Side-chain substitutions in a minibinder against a SnoaL-like domain protein

The target was a SnoaL-like domain protein from Caballeronia.

Target sequence: MNIQRSQKTLASLIAAVILSAAHLPAHAAATHEFTDKDRQEVKDVFLRQAAAATAHDIVAFEGVFASAPAGQPDPVVLVARPYRFWGKPALIAHFKETFKGVWKFNPNVDSIKIIPLTADVAQLYAETQITGGPLDVPSKAAPYLVYEVAVRTAEGWRIAAIVPLAAQAQ

Starting binder sequence: SEEERQRLAALKERAEEMVEKADYLSEEAIAEARSLEAQIEAAFDAGDLETTFELLFDLWSVKFMPN

Co-folded model of the target and the binder:
Amino acid sequence: MNIQRSQKTLASLIAAVILSAAHLPAHAAATHEFTDKDRQEVKDVFLRQAAAATAHDIVAFEGVFASAPAGQPDPVVLVARPYRFWGKPALIAHFKETFKGVWKFNPNVDSIKIIPLTADVAQLYAETQITGGPLDVPSKAAPYLVYEVAVRTAEGWRIAAIVPLAAQAQ
Amino acid sequence: SEEERQRLAALKERAEEMVEKADYLSEEAIAEARSLEAQIEAAFDAGDLETTFELLFDLWSVKFMPN
């Protein structure tokens, strides 16, 4: 009697462990894909970033960036040679001041390339003319190779990283 | 002319103030700005107003452009 009850208890424990292990890989491995709709949405959020920056619309501009998930680090970065901003508050504080002067961010739409890394993370490249400077001094557009990372969030695709590279050093 | 010189002196002081207030600049960008300020001072003191203006444009670019 005791041996049969011990065997039934052991078999029940083994079955529960097997079912739990089989469940986790299937749910983690293949829940969704990066689709043509996602590609268009990544393009659209980048174009909203460009339009908001050129219009000096700080509210619309902030809205294109990812928010930190609860209990997780802020994913937003801007990395350039003369300045680097870690987190959305620092980036927005900088652009609040920048929008008091001349600032235009004018991408060549035909240059846009979007390359997914996962279903939820995409790289974006765009050749972009950037103009910046004080209001009462002449300013010129300069060419940049702009690299960005977009991420899928509960609110849709949002920008997480901006790396503007000067296209001409001379 | 003395009028041009006085205008450039005011622009020089304003540009230096703008860079000084830009507390976000990297150490490399600050070093570049200080080098440009020294060159501006030298060109201004020499009466080379064209070079002074060109260097002032470069100094503003350090603050504004993501070069």

All structures and binding effects here were computed rather than measured, and may be mistaken.

1. The first mutant carried Phe64Tyr, in helix 3 of the starting binder. Phe64 lay against target Gly132, Gly133 and Pro134, and its backbone hydrogen-bonded to target Tyr83. Predicted binding was essentially unchanged, so the starting design remained the incumbent. The tyrosine kept the backbone bond but rested on target His94, Glu97 and Thr98, perhaps exchanging one surface for another of similar worth.

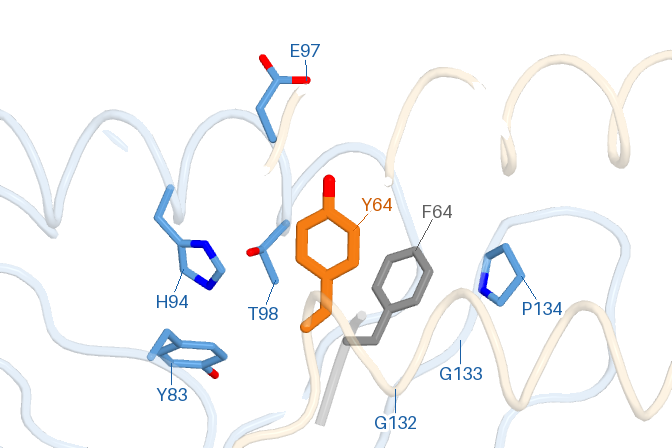
Phe64Tyr, with the old side chain in gray, the new one in orange and target residues, including Tyr83, His94 and Pro134, in blue. These views use one predicted model apiece and draw its polar contacts as dashes; the text goes by what most predictions agree on, which may be fewer bonds.

2. Phe57Tyr added a hydroxyl to a helix 3 ring that touched target Lys140. The mutant was expected to be a stronger binder and became the incumbent. Tyr57 reached target Gly133 as well as Lys140, binder Trp60 met target Trp103, and binder Tyr24 traded packing on target His94 for a hydrogen bond. The ring's broader contact may have helped, whereas the Trp103 contact had also appeared in the first mutant without a net benefit.

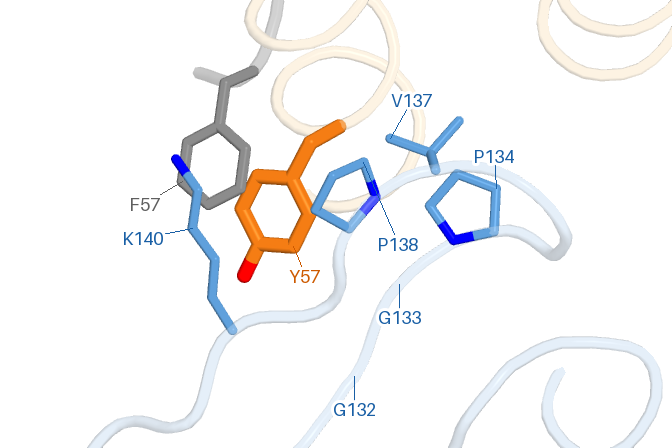
Phe57Tyr beside target Gly133, Pro134, Val137 and Lys140.

3. Tyr57His put a smaller, more polar ring where the tyrosine met target Gly133 and Lys140. It ranked worse, and Tyr57 stayed. The histidine hydrogen-bonded to target Ser139 and the Gly132 backbone and touched Gly133, Pro134 and Val137, but target Lys140 lost both its ring contact and its salt bridge to binder Glu54. The new hydrogen bonds may not have repaid the cost of stripping water from the polar groups.

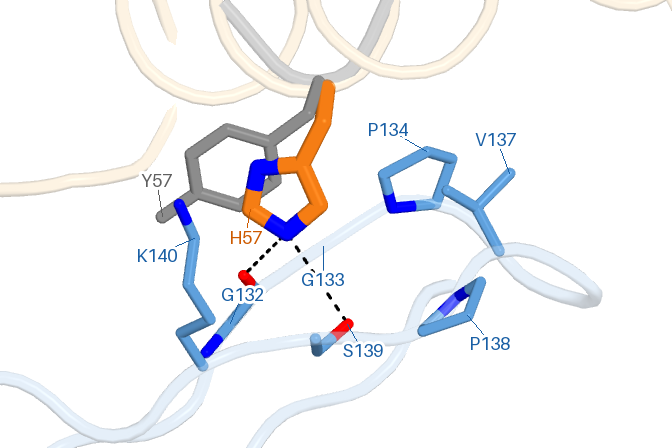
Tyr57His with target Gly132, Gly133, Ser139 and Lys140.

4. Lys63Val replaced a helix 3 lysine that only grazed target Tyr83 and His94. Predicted binding was improved, and the substitution was carried forward. Valine made just as little contact, although binder Tyr24 regained its packing against target His94. Direct contacts did not explain the gain; removing a long, charged side chain may have let neighboring residues settle.

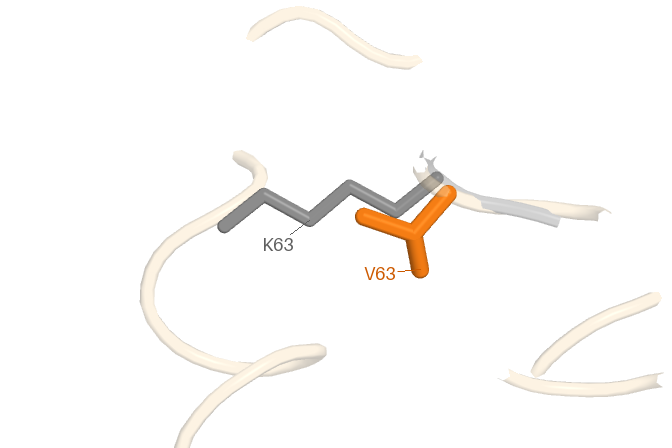
Lys63Val, with no target residue near enough to be drawn.

5. Ser26Asn lay in the loop after binder helix 1, where the serine shared a backbone-to-backbone hydrogen bond with target Pro82. This mutant outperformed the incumbent in silico and replaced it. Asn26 kept that bond, packed against Pro82 and added a hydrogen bond to the backbone of target Arg81. The longer amide side chain probably anchored the loop well enough to outweigh the loss of binder Tyr24's hydrogen bond to target His94 and binder Ala29's packing on target Pro82.

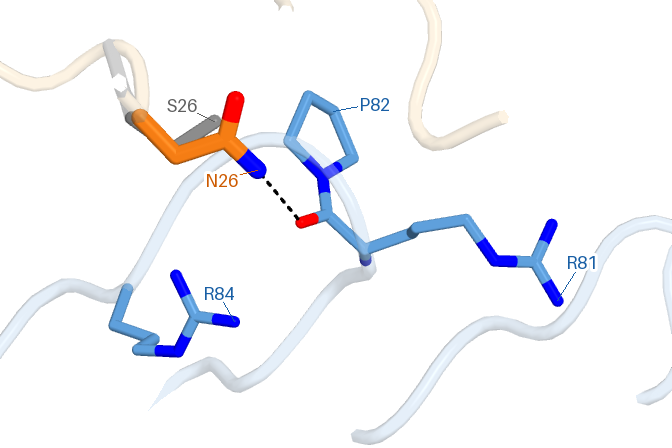
Ser26Asn next to target Arg81, Pro82 and Arg84.

6. At the binder's C-terminus, Asn67Tyr replaced a residue that hydrogen-bonded to target Tyr144. The substitution was predicted to be harmful and was dropped. The tyrosine merely brushed target Arg81, Pro82, Tyr144 and Ala166. Although the backbone of binder Pro66 picked up a bond to target Tyr144, giving up a defined polar contact for a loosely placed ring seemed a poor exchange.

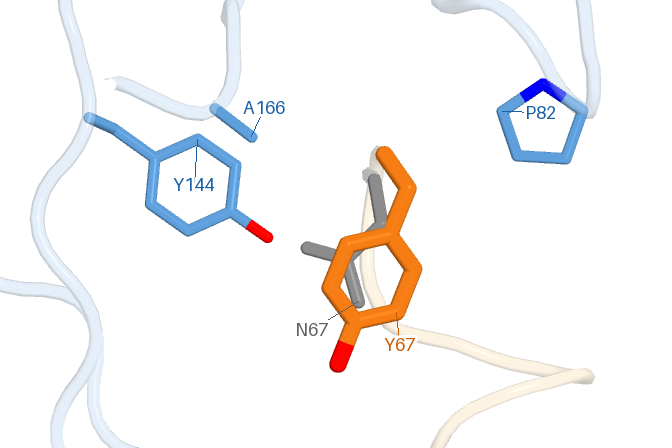
Asn67Tyr with target Pro82, Tyr144 and Ala166.

7. Ala29Ile enlarged a helix 2 residue that was in faint contact with target Pro82. Predicted binding was reduced, so the alanine was retained. Isoleucine did pack against Pro82, and binder Leu25 gained a contact with target Tyr83 while binder Pro66 lost one. These contacts gave no clear reason for the decline, and showed that extra packing need not improve a prediction.

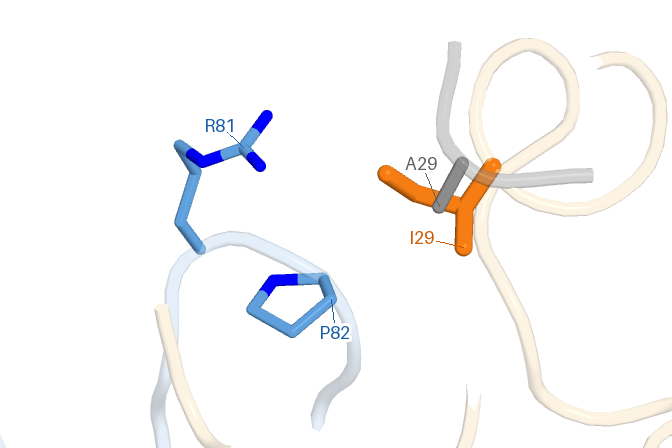
Ala29Ile beside target Arg81 and Pro82.

8. Leu59Ala trimmed a helix 3 residue that had no consistent contact with the target. The mutant ranked better and became the incumbent. Ala59 did not engage the target either; elsewhere, binder Leu11 came against target Asp136 and binder Pro66 left target Tyr83. The benefit was presumably indirect, perhaps arising from alanine's preference for helices or a small change in how the binder's helices fitted together.

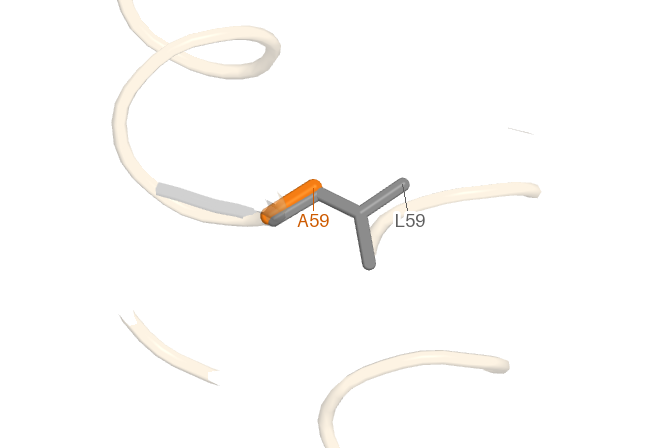
Leu59Ala, with no target residue within drawing range.

9. Tyr24Val changed a binder loop residue whose ring rested on target Tyr83, Phe85 and His94. The mutant was expected to be a much weaker binder and was discarded. Valine found no lasting contact, binder Asn26 lost its hydrogen bonds to target Arg81 and Pro82, and binder Lys21 lost a salt bridge to target Glu97. The short side chain apparently could not reach the aromatic patch, and the surrounding loop lost its hold as well.

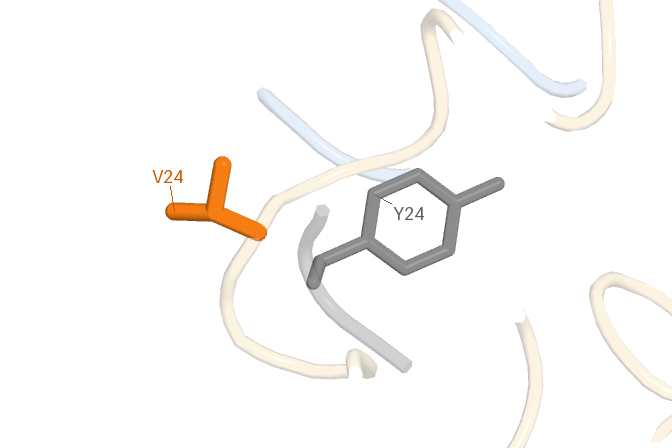
Tyr24Val, with the old binder laid onto the new pose and no target residue close enough to be drawn.

10. Val63Tyr introduced a large ring where valine skimmed target Tyr83 and His94. It underperformed badly in silico, and Val63 stayed. The tyrosine engaged those residues no more closely, while binder Leu11 and Arg14 both lost hold of target Asp136, though new contacts formed with target Arg81 and Tyr83. Since valine surpassed both lysine and tyrosine, this position seemed to suit a compact side chain.

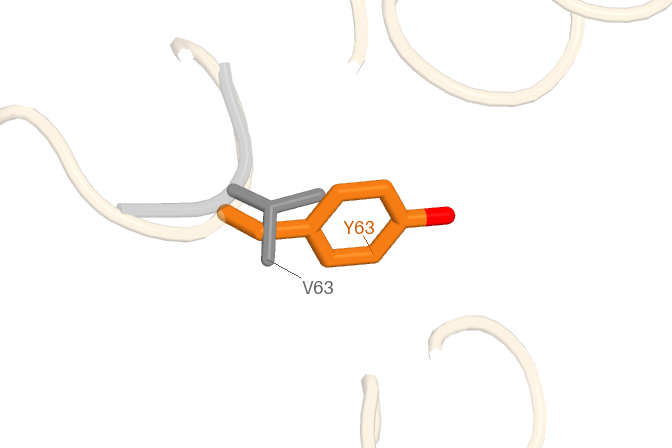
Val63Tyr, with no target residue close enough to appear.

11. Trp60Tyr altered a helix 3 residue that lay across target Trp103, Gly132, Gly133 and Pro134. Predicted binding was sharply reduced, and the incumbent stood. Tyrosine kept the glycine and proline contacts, touched target Gly101 and hydrogen-bonded to the backbones of target Thr98 and Val102, but it lost Trp103. Glycines leave the backbone open to a flat ring, and the broad indole probably covered this surface in a way that new polar bonds could not replace.

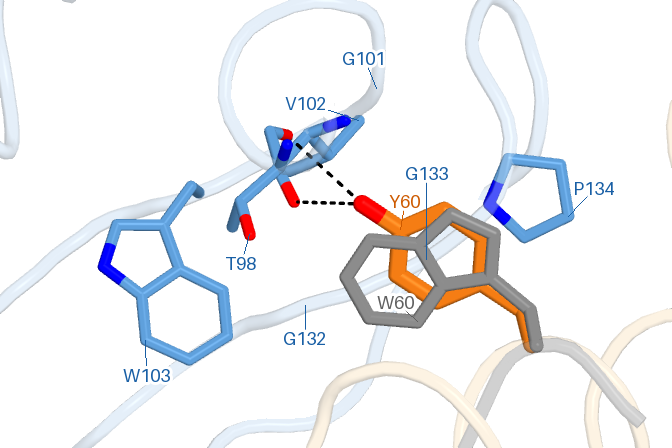
Trp60Tyr among target Thr98, Val102, Trp103 and Gly132 to Pro134.

12. In the binder's tail, Pro66Leu replaced a proline that sat against target Tyr144 and Pro164. The mutant ranked worse and was set aside. Leucine kept both contacts and also reached target Ala80, Tyr83 and Trp103, but the salt bridges from binder Arg14 to target Asp136 and from binder Lys21 to target Glu97 disappeared. The added bulk may have shifted the binder, or the tail may have needed proline's rigidity.

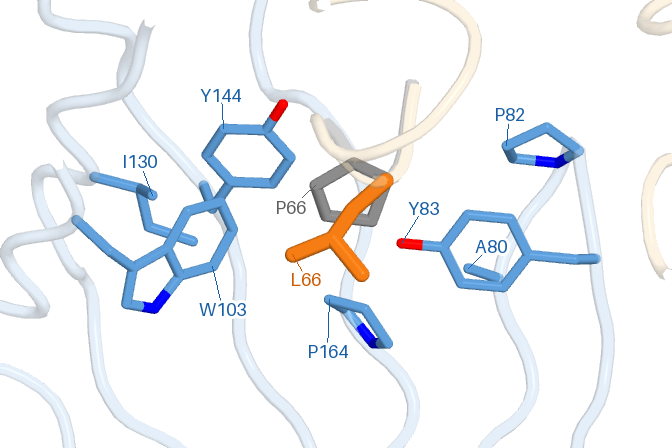
Pro66Leu with target Ala80, Tyr83, Trp103, Tyr144 and Pro164.

13. Lys21Phe removed a helix 1 charge that paired with target Glu97 but also sat near the like charge of target Lys100. It was predicted to be very harmful and was not kept. Phenylalanine leaned on Glu97 without any means of balancing its charge, and binder Arg14 lost its salt bridge to target Asp136. The lysine's attraction to Glu97 was likely worth more than relief from its repulsion by Lys100.

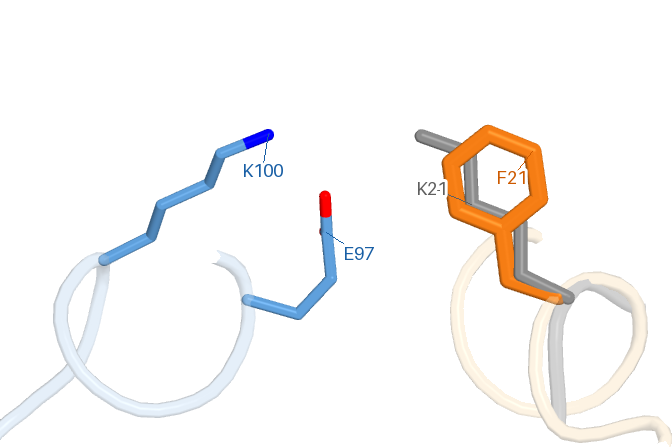
Lys21Phe near target Glu97 and Lys100.

14. Phe53Tyr added a hydroxyl to the helix 3 phenylalanine resting on target Val137. The substitution was predicted to be harmless but offered no advantage, so the incumbent kept Phe53. Tyrosine made the same contact, and nothing changed elsewhere. The ring common to both residues presumably did the work against the nonpolar valine.

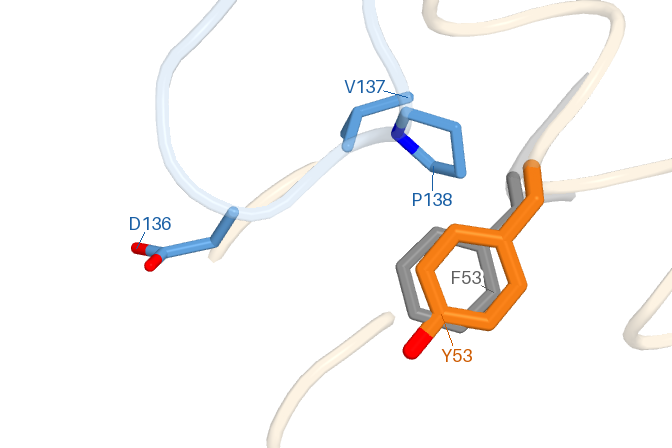
Phe53Tyr beside target Asp136, Val137 and Pro138.

15. Tyr24Arg placed a long, charged side chain where the binder's ring met target Tyr83, Phe85 and His94. This mutant ranked far worse, and Tyr24 was retained. Arginine can stack on aromatic rings, but here it made only glancing contact with Phe85. Together with the valine result, this suggested that the patch called for an aromatic partner and that length alone was insufficient.

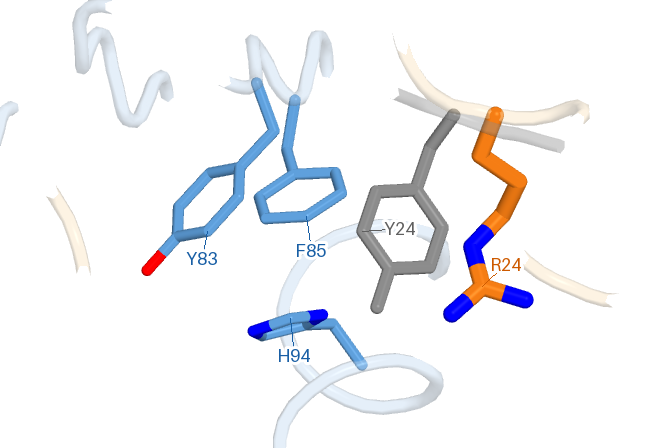
Tyr24Arg with target Tyr83, Phe85 and His94.

16. Trp60Leu put a smaller aliphatic side chain in place of the indole spanning target Trp103 and Gly132 to Pro134. A much weaker binder was expected, and the incumbent was left as it was. Leucine touched only target Pro134 and Val137, and binder helix 1 lost its salt bridges to target Asp136 and Glu97. As with tyrosine, the Trp103 contact vanished, implying that tryptophan's size and shape mattered beyond its hydrophobicity.

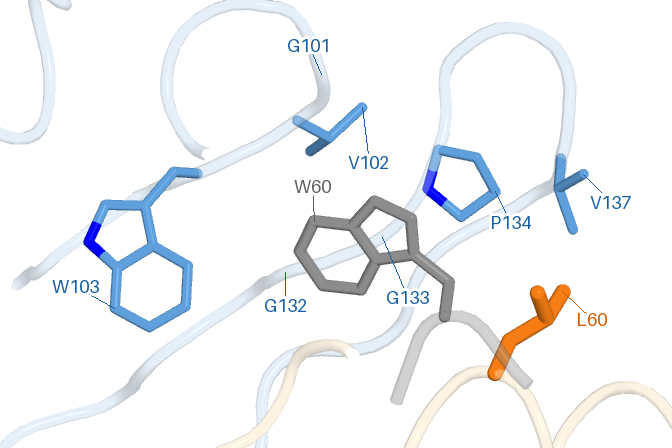
Trp60Leu among target Trp103, Gly132, Gly133, Pro134 and Val137.

The best design was the incumbent established by the eighth mutant. It combined Ser26Asn, Phe57Tyr, Leu59Ala and Lys63Val, ranked far better than the starting binder, and had a confidently predicted interface.

Final binder sequence: SEEERQRLAALKERAEEMVEKADYLNEEAIAEARSLEAQIEAAFDAGDLETTFELLYDAWSVVFMPN

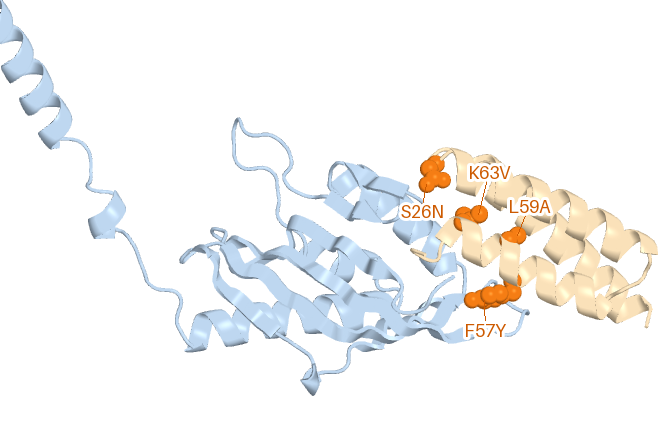
The whole final complex, with the target in pale blue, the binder in pale orange and the side chains that differ from the start as orange spheres.

Against this target, the predictions favored two aromatic anchors on the binder: Tyr24 against target Tyr83, Phe85 and His94, and Trp60 across target Trp103 and Gly132 to Pro134. Around them, they preferred tyrosine at binder position 57, beside target Gly133 and Lys140, and accepted either phenylalanine or tyrosine at binder positions 53 and 64. The favored polar contacts were hydrogen bonds from binder Asn26 to the target backbone at Arg81 and Pro82 and from binder Asn67 to target Tyr144, along with salt bridges from binder Lys21 and Arg14 to target Glu97 and Asp136, respectively. Arg14 itself was never varied.

Where the binder made little or no contact, the predictions favored small residues, namely Ala29, Ala59 and Val63, and in the tail they preferred Pro66 to leucine. They most strongly disfavored replacing either anchor or putting an aromatic ring at binder position 21 or 63. Extra local contacts were no guarantee of better predicted binding, especially when established contacts were lost elsewhere.